# Substitutions in a minibinder against a RICIN domain-containing protein

The target was a RICIN domain-containing protein from Nonomuraea.

Target sequence: MRPALGRTALAIAAAAALTAAMVTPSQADASAATYFTLKNQDSGLCLDSNLNGSVYTMRCNGGHYQQWRFVDGQTTRQKLYKNRATGLCLINYMQNGVETGTCDATWWKQNWDSYSDGRIVCVTSSGVHWTLYDKRNSTGVFTTSGSVTPLSAAKWTRRNV

Starting minibinder: MTDEERFLASATPEEREFYRRYREAMRAEGIPLEDPRDTPAQGRAFRRFLYRYYGEPVPEELR

Folding the sequences together gives this model.
């Protein structure tokens, strides 16, 4: 007698791999996610967020609250920063601070230009550039329209996990 | 010092040119620049500007 477990139990992803094999994670889940850490070049601390939407730096610990991924933004050049643990995206509230919240790719406050030198910059609705930085002698993360001193406090090393 | 003045004091030539063209484009679309309110119309105008600034076709859903 032959087992009837056939192809539907195996890597056939037709109607979707029908079985527990059909619950093979969608290739979109595996293919979309390149997570990374963001380590501040001045403080040596990693960008972190929590379920309350607070944003700060802390000792790099490899945890999912310190892992981020890109989400496509308003154009092919701008990106959202989505936290792996919370699913919330980085928001530039300018003088009112930096938070995470529900991702909205159409909102300029969540759209960031990521420079090869490590700067992460949000352009406001008035055309002003605001740069993400880690404030010395604190865990506070802010943006500013002005210069950052030292410049390395405005630079983040992205490292894939 | 306003945030705009602070920005312009340290802006690169490229950032100043982006800033100039951005404000010109928003004004041409009738988007108020003195009011920082986030409106859907402002968001669409900003996206249209970005595509044009980078020399890319504006997506149909933005028209």
């Amino acid at each position: 007698m032959r087992p009837a477990l056939g192809r539907t139990a195996l890597a056939i992803a037709a109607a979707a791999a029908l079985t527990a094999a059909m619950v093979t994670p969608s290739q979109a889940d595996a293919s979309a996610a390149t997570y990374f850490t963001l380590k501040n070049q001045d403080s040596g601390l990693c960008l972190d967020s929590n379920l309350n939407g607070s944003v700060y730096t802390m000792r790099c610990n490899g945890g999912h609250y310190q892992q981020w991924r890109f989400v496509d933004g308003q154009t092919t050049r701008q990106k959202l920063y989505k936290n792996r643990a919370t699913g919330l995206c980085l928001i530039n509230y300018m003088q009112n601070g930096v938070e995470t919240g529900t991702c909205d790719a159409t909102w300029w406050k969540q759209n960031w230009d990521s420079y090869s030198d490590g700067r992460i910059v949000c352009v406001t609705s008035s055309g002003v550039h605001w740069t993400l930085y880690d404030k010395r002698n604190s865990t506070g993360v802010f943006t500013t329209s002005g210069s950052v001193t030292p410049l390395s406090a405005a630079k983040w090393t992205r490292r894939n996990v | 010092m306003t945030d705009e003045e602070r920005f312009l004091a340290s802006a690169t030539p490229e950032e100043r040119e982006f800033y100039r063209r951005y404000r010109e484009a928003m004004r041409a679309e009738g988007i108020p620049l003195e009011d920082p309110r986030d409106t859907p119309a402002q968001g669409r105008a900003f996206r249209r500007f970005l595509y044009r600034y980078y020399g890319e076709p504006v997506p149909e859903e933005l028209r």

All structures and binding effects described here were computed, and none was measured.

## Trial 1: Asp38Gly

The Asp38Gly variant showed greatly reduced predicted binding compared with the starting design. Asp38, in a binder loop, had hydrogen-bonded to the target's Trp107 and Trp108, rested against Trp108 and formed a salt bridge with Lys109. Glycine has no side chain to do any of this, and it also makes a loop more flexible. The variant could not be placed reliably on the target, so the starting design remained the best design so far.

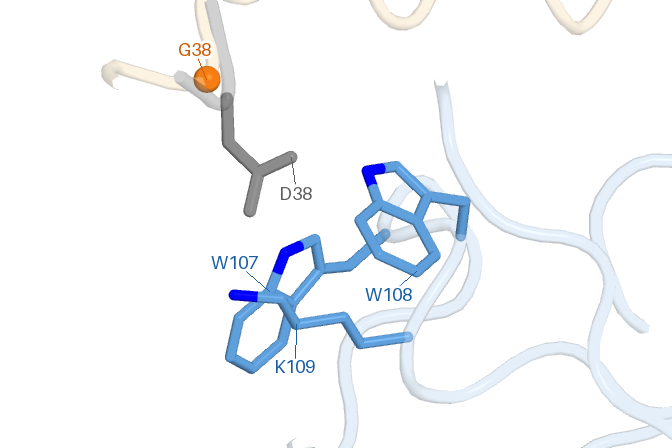
Asp38Gly overlaid on the earlier pose near target Trp107, Trp108 and Lys109, with the old side chain in gray, the new residue in orange and the target's residues in blue. Dashes in these pictures mark polar contacts in a single prediction; a bond that most other predictions lack is treated as absent in the text.

## Trial 2: Glu15Tyr

For Glu15Tyr, the prediction was much weaker binding than for the best design so far. Glu15, in the binder's second helix, had lain against the target's His129. Tyrosine replaced a flexible, negatively charged side chain with a bulky neutral ring, and no dependable pose emerged. Either the lost charge or the added bulk could have been responsible. Glu15 was kept.

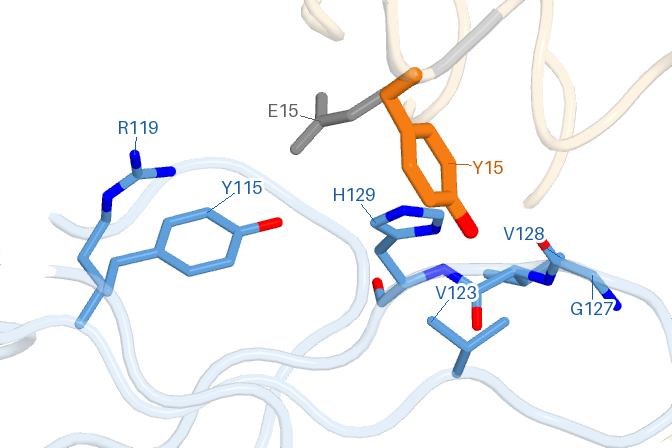
Glu15Tyr overlaid on the earlier pose, with target residues including Tyr115, Arg119 and His129.

## Trial 3: Asp3Thr and Phe7Leu

Following Asp3Thr and Phe7Leu together, predicted binding was reduced. Both positions lie in the binder's first helix. Asp3 had packed against the target's Trp130 and hydrogen-bonded through its backbone to Ser145, while Phe7 had covered Val128 and His129. The pair removed a charge and an aromatic ring at once, and this trial could not separate their effects. The variant's placement was uncertain, and neither substitution was retained.

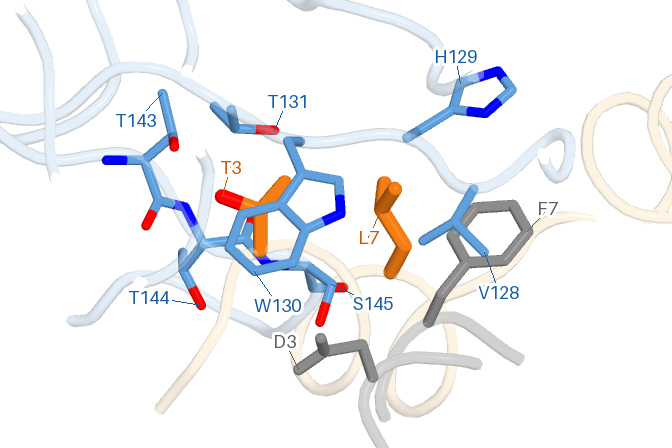
Asp3Thr and Phe7Leu overlaid on the earlier pose, near target Val128, His129, Trp130 and Ser145.

## Trial 4: Phe7Leu

In silico, the Phe7Leu variant's affinity fell far below that of the best design so far. Leucine is hydrophobic, but it lacks the broad, flat face that the binder's Phe7 had presented to the target's Val128 and His129. With no trustworthy pose to inspect, a need for that ring was a reasonable inference. Phe7 stayed. The loss had been smaller with Asp3Thr present, but that was thin evidence for a benefit from threonine, which was never tried alone.

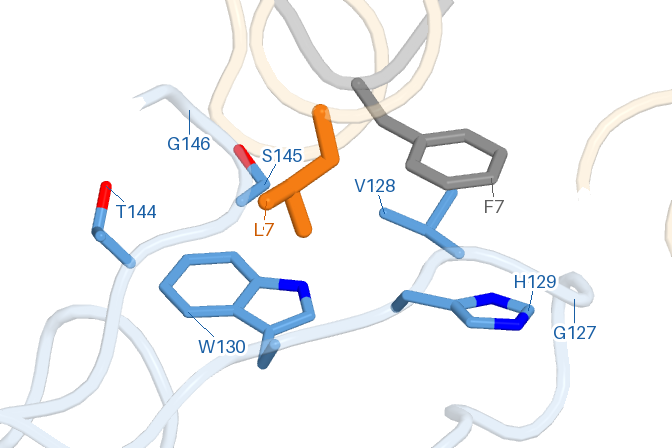
Phe7Leu overlaid on the earlier pose, beside target residues including Val128, His129 and Ser145.

## Trial 5: Arg6Phe and Tyr54Arg

The variant carrying Arg6Phe and Tyr54Arg showed sharply reduced predicted binding. Arg6, in the binder's first helix, had rested on the target's Ser145 and Gly146, and Tyr54, in the third helix, on the target's Arg77. An arginine at position 54 would bring like charges together, which might have been costly. However, the complex could not be modelled with confidence, and neither substitution could be blamed individually. Both were discarded.

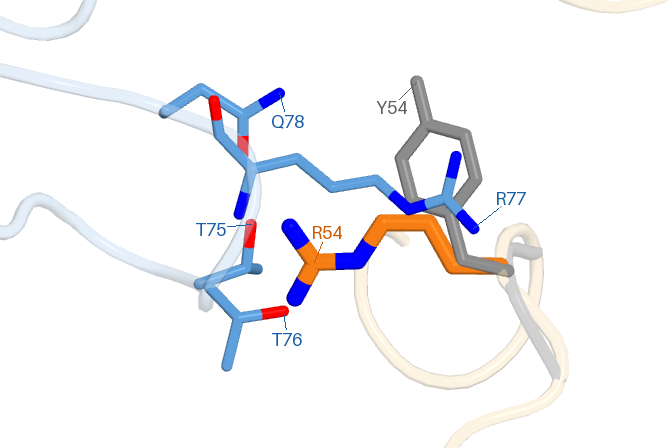
Tyr54Arg overlaid on the earlier pose, near target Thr75, Thr76, Arg77 and Gln78.

## Trial 6: Tyr19Asp

With Tyr19Asp, computed binding weakened relative to the best design so far. Tyr19, in the binder's second helix, had lain over the target's Gly127. Glycine leaves the backbone exposed, giving a ring a flat surface to cover. Short, charged aspartate probably covered it poorly, and it is also less favorable in a helix. No clear binding arrangement was found, and Tyr19 was retained.

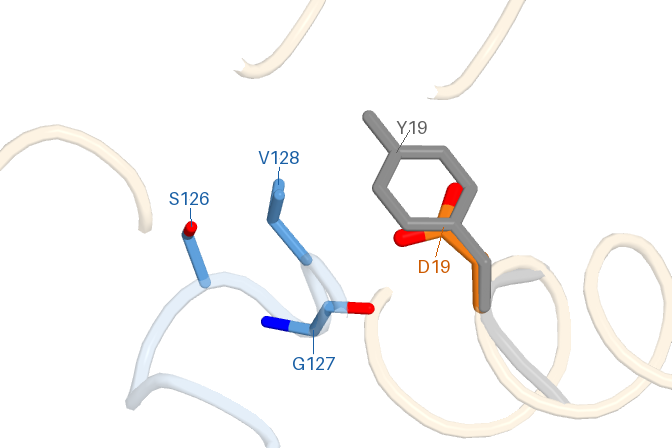
Tyr19Asp overlaid on the earlier pose, next to target Ser126, Gly127 and Val128.

## Trial 7: Asp38Ala

Following Asp38Ala, predicted binding was greatly reduced. Alanine restricts the binder's loop more than glycine does, yet this variant also lacked a reliable pose. Flexibility alone was therefore an unlikely explanation for trial 1. Both substitutions removed the carboxylate that had engaged the target's Trp107, Trp108 and Lys109, suggesting that this group anchored the loop. Asp38 stayed.

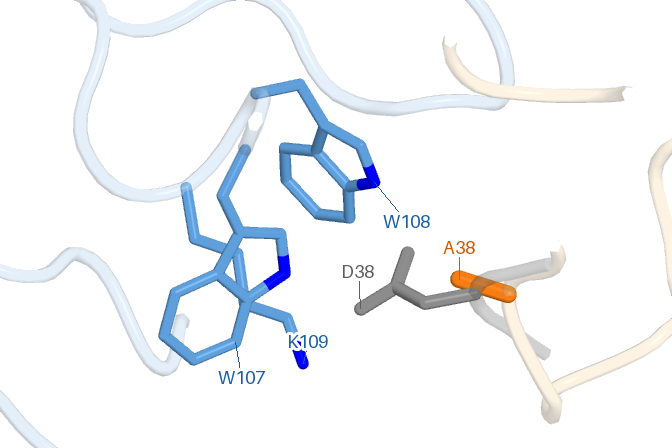
Asp38Ala overlaid on the earlier pose, facing target Trp107, Trp108 and Lys109.

## Trial 8: Glu15Arg and Tyr54Phe

In silico, the affinity of the variant with Glu15Arg and Tyr54Phe declined steeply relative to the best design so far. The first substitution reversed the binder's charge beside the target's His129, in the neighborhood of Arg119. The second removed the hydroxyl from the ring that had rested on the target's Arg77. Repulsion at position 15 was plausible, but the paired changes and an uncertain pose left the cause open. The starting design still stood.

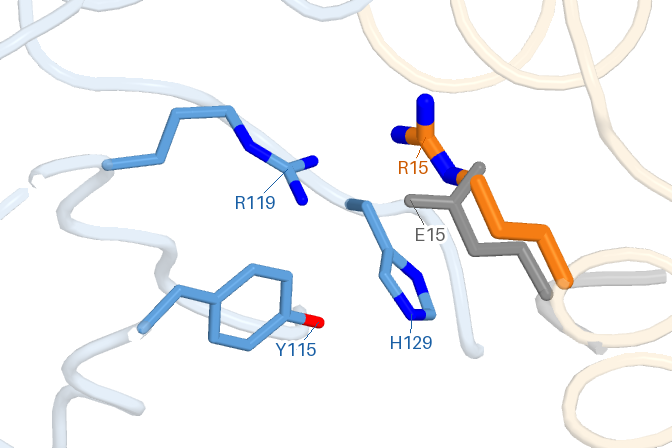
Glu15Arg overlaid on the earlier pose, with target Tyr115, Arg119 and His129.

## Trial 9: Arg6Tyr

The Arg6Tyr variant showed greatly improved predicted binding. The binder's Arg6 had packed against the target's Ser145 and Gly146, whereas tyrosine only grazed them. The binder also shifted on the target, and its Leu50 lost contact with Thr75. These contacts did not explain the gain, which may have come from the altered placement as a whole. Arg6Tyr was carried forward in the new best design so far.

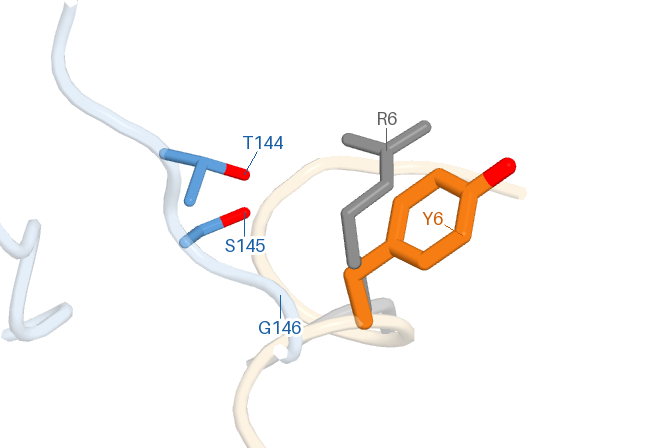
Arg6Tyr beside target Thr144, Ser145 and Gly146.

## Trial 10: Tyr22Thr

For Tyr22Thr, the computed verdict was stronger binding than for the best design so far. Tyr22, in the binder's second helix, had spread across the target's Ser125, Ser126 and Gly127. The smaller threonine touched only Ser126 and Gly127, and the binder shifted again. Its Phe7 now reached the target's Ser145, Phe18 reached Gly127, and Gln42 hydrogen-bonded to Ser125.

Removing bulk over this target loop seemed to let neighboring side chains settle closer, so a local loss of contact could be repaid elsewhere. Thr22 joined Tyr6 in the best design so far.

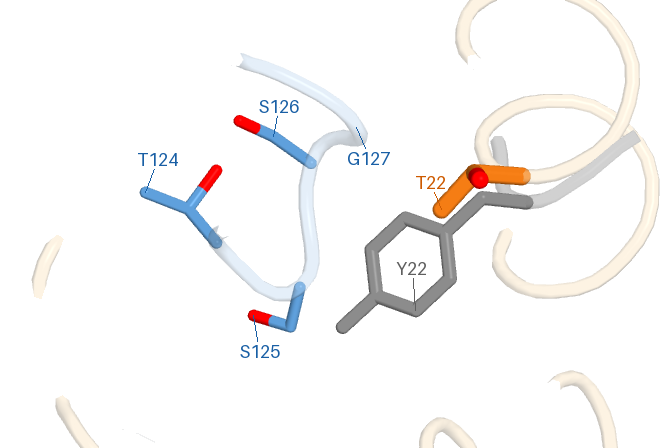
Tyr22Thr against target Thr124, Ser125, Ser126 and Gly127.

## Trial 11: Tyr6Arg and Tyr54Phe

Following Tyr6Arg and Tyr54Phe, predicted binding was essentially unaltered. Arginine at binder position 6 restored packing against the target's Ser145 and Gly146. In the best design so far, the binder's Tyr54 lay against Thr75 and Arg77 and hydrogen-bonded to Gln78, but phenylalanine kept only the Arg77 contact. A gain at one site might have offset a loss at the other, although this trial alone could not show that. The pair was not adopted.

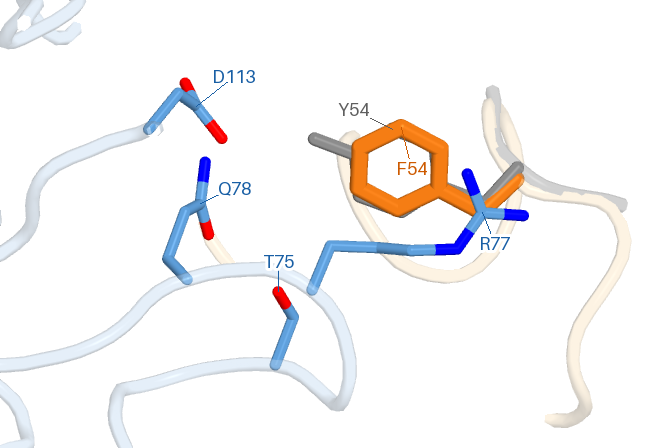
Tyr54Phe near target Thr75, Arg77, Gln78 and Asp113.

## Trial 12: Leu50Tyr and Tyr54Phe

In silico, combining Leu50Tyr with Tyr54Phe lowered affinity far below that of the best design so far. Leu50, in the binder's third helix, had been resting on the target's Gln74 and Thr75. Tyrosine left Gln74, packed against Thr75, Arg77 and Gln78, and hydrogen-bonded to Asp113, while Phe54 again touched only Arg77.

The binder moved, and its Asp38 lost both its hold on the target's Trp107 and its salt bridge with Lys109. The new contacts apparently did not compensate for disturbing that anchor. Both substitutions were dropped.

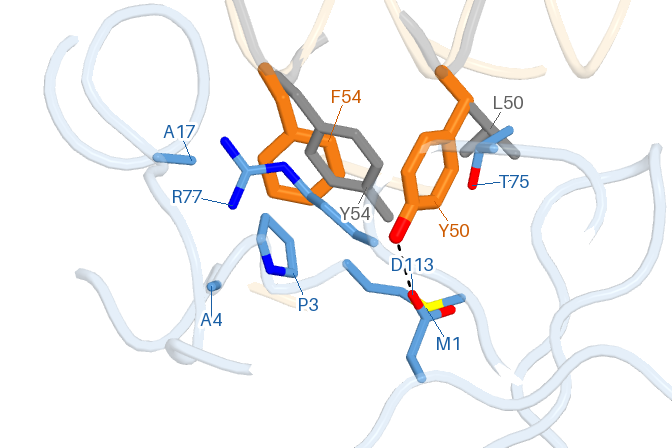
Leu50Tyr and Tyr54Phe, with the old binder overlaid on the new pose, among target residues including Thr75, Arg77 and Asp113.

## Trial 13: Leu50Tyr

The Leu50Tyr variant showed reduced predicted binding, though the drop was smaller than for the pair. The binder's Tyr50 made the same contacts as in trial 12. Elsewhere, its Ser10 hydrogen-bonded to the backbone of the target's Ser147, Glu15 formed a salt bridge with Arg119, and Leu33 touched Ser126. However, the binder's Phe46 lost Trp108 and Thr124, and Tyr54 lost Thr75. The larger side chain seemed to gain its reach at the expense of neighboring packing along the third helix. Leu50 was kept.

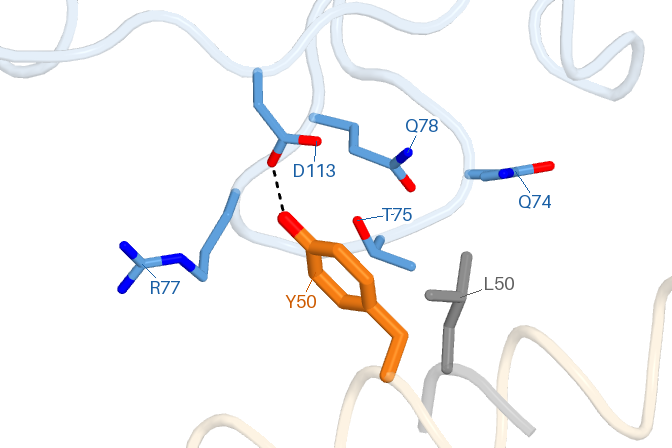
Leu50Tyr with target Gln74, Thr75, Arg77, Gln78 and Asp113.

## Trial 14: Tyr54Phe

With Tyr54Phe alone, predicted binding weakened relative to the best design so far. Without its hydroxyl, the binder's ring still lay on the target's Arg77 but gave up the hydrogen bond to Gln78 and the contact with Thr75. The salt bridge between binder Asp38 and target Lys109 also disappeared. The hydroxyl therefore appeared to help seat the binder, and Tyr54 stayed. Since the same substitution had carried no net cost alongside Tyr6Arg in trial 11, arginine had probably been helpful there.

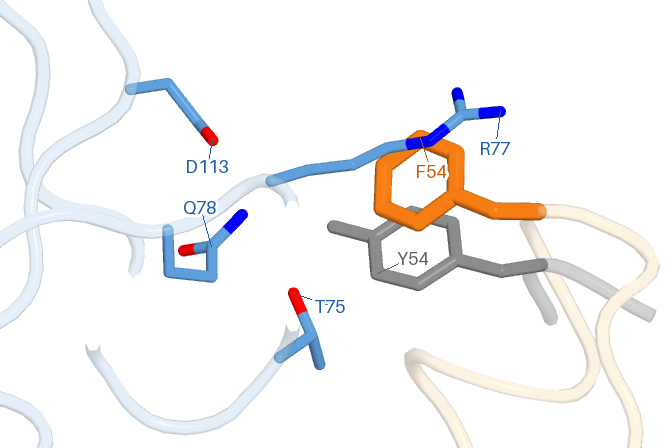
Tyr54Phe beside target Thr75, Arg77, Gln78 and Asp113.

## Trial 15: Glu15Asn

Following Glu15Asn, predicted binding was strongly reduced. The asparagine kept the packing against the target's His129 and added hydrogen bonds to that residue and to the backbone of Ser145. The binder's Tyr54 also gained a hydrogen bond to Asp113. Against this, its Thr22 left Ser126, and Asp38 lost the hydrogen bond to Trp107 and the salt bridge with Lys109.

Extra hydrogen bonds were thus no guarantee of a better design. Tyrosine, arginine and asparagine had all removed the negative charge at position 15, which suggested that an acid suited this spot near the target's Arg119, although arginine had not been tried alone. Glu15 remained.

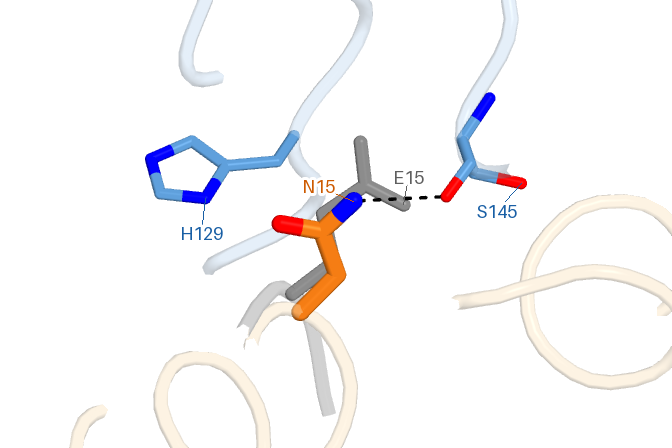
Glu15Asn, with the old binder overlaid on the new pose, near target His129 and Ser145.

## Trial 16: Phe46His

In silico, the Phe46His variant's affinity declined relative to the best design so far. Phe46, in the binder's third helix, had packed against the target's Trp108, Val123, Thr124 and Ser125. Histidine retained only Ser125, and the binder's Asp38 no longer packed against Trp107. A smaller, more polar ring was probably a poor match for the nonpolar surface of Trp108 and Val123. Phe46 was retained.

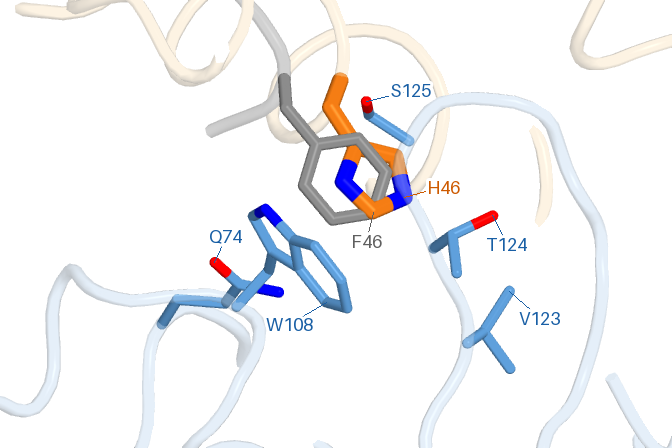
Phe46His with target residues including Trp108, Val123, Thr124 and Ser125.

## Trial 17: Tyr6Arg and Gln42Thr

The variant with Tyr6Arg and Gln42Thr showed improved predicted binding. The binder's Arg6 again packed against the target's Ser145 and Gly146, which tyrosine had only brushed. In the third helix, Gln42 had hydrogen-bonded to the target's Ser125, whereas the shorter threonine scarcely reached it.

Neither substitution was tried alone in this background, so the credit could not be divided. Still, the hydrogen bond to Ser125 appeared dispensable, and the earlier advantage of Tyr6 seemed to depend on the rest of the binder. Both substitutions entered the best design so far, alongside Thr22.

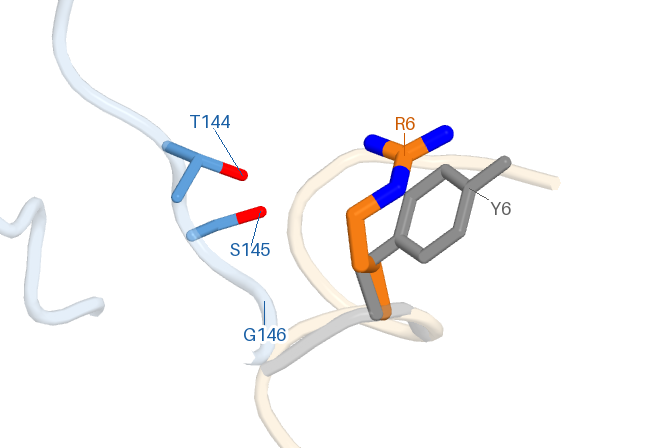
Tyr6Arg next to target Thr144, Ser145 and Gly146.

## Trial 18: Thr22Tyr and Tyr54Phe

For Thr22Tyr with Tyr54Phe, the prediction was far weaker binding than for the best design so far. The binder regained a bulky ring where threonine had touched the target's Ser126 and Gly127, and it lost the hydroxyl that had bonded to Gln78. No convincing pose was obtained. The result agreed with trials 10 and 14, though each substitution's share was unknown. Neither was kept.

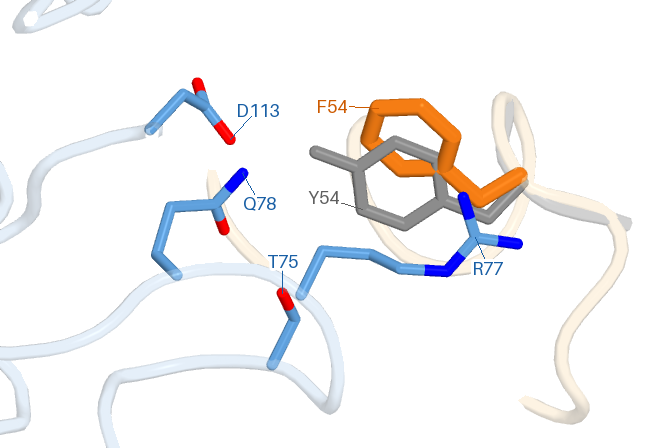
Tyr54Phe overlaid on the earlier pose, near target Thr75, Arg77, Gln78 and Asp113.

## Trial 19: Glu4Gln

Following Glu4Gln, predicted binding was greatly reduced. Glu4, in the binder's first helix, had made only glancing contact with the target's Ser126 and Val128. Glutamine is similar in size but uncharged, and the variant could not be positioned reliably. Such light contacts did not explain so large a loss. The charge may have mattered at longer range or within the binder itself. Glu4 stayed.

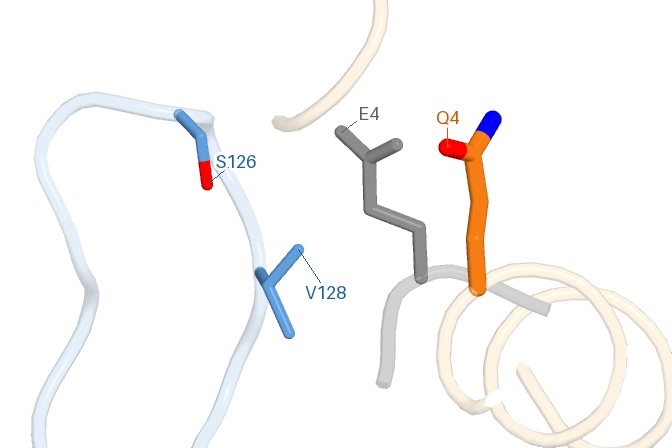
Glu4Gln overlaid on the earlier pose, beside target Ser126 and Val128.

## The final design and what the target favored

The best design overall came from trial 17: MTDEERFLASATPEEREFYRRTREAMRAEGIPLEDPRDTPATGRAFRRFLYRYYGEPVPEELR

Because position 6 had returned to arginine, it differed from the start only by Tyr22Thr and Gln42Thr. Its predicted binding was far better than the starting design's, and its interface was modelled with confidence.

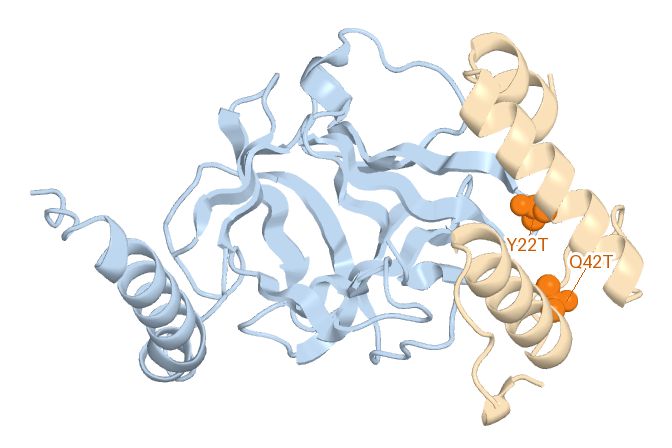
The whole final complex, with the target in pale blue, the binder in pale orange and the side chains that differ from the start as orange spheres.

The predictions favored an aspartate at binder position 38, facing the target's Trp107, Trp108 and Lys109. They favored aromatic rings at position 7 over Val128 and His129, at 19 over Gly127, and at 46 against Trp108 and Val123. Along the target's Gln74 to Gln78 loop, they preferred leucine to tyrosine at binder position 50, and a tyrosine with its hydroxyl at 54. Glutamate was preferred at positions 15 and 4, the latter for unclear reasons.

Near the target's Ser125 to Gly127 loop, the predictions favored a compact threonine at binder position 22 and accommodated another at 42. Position 6 could take arginine or tyrosine, depending on context. The changes they disfavored were removing the acids at 4, 15 or 38, shrinking the rings at 7, 19 or 46, and adding bulk or hydrogen bonds at the expense of the packing around Phe46 or the Asp38 anchor.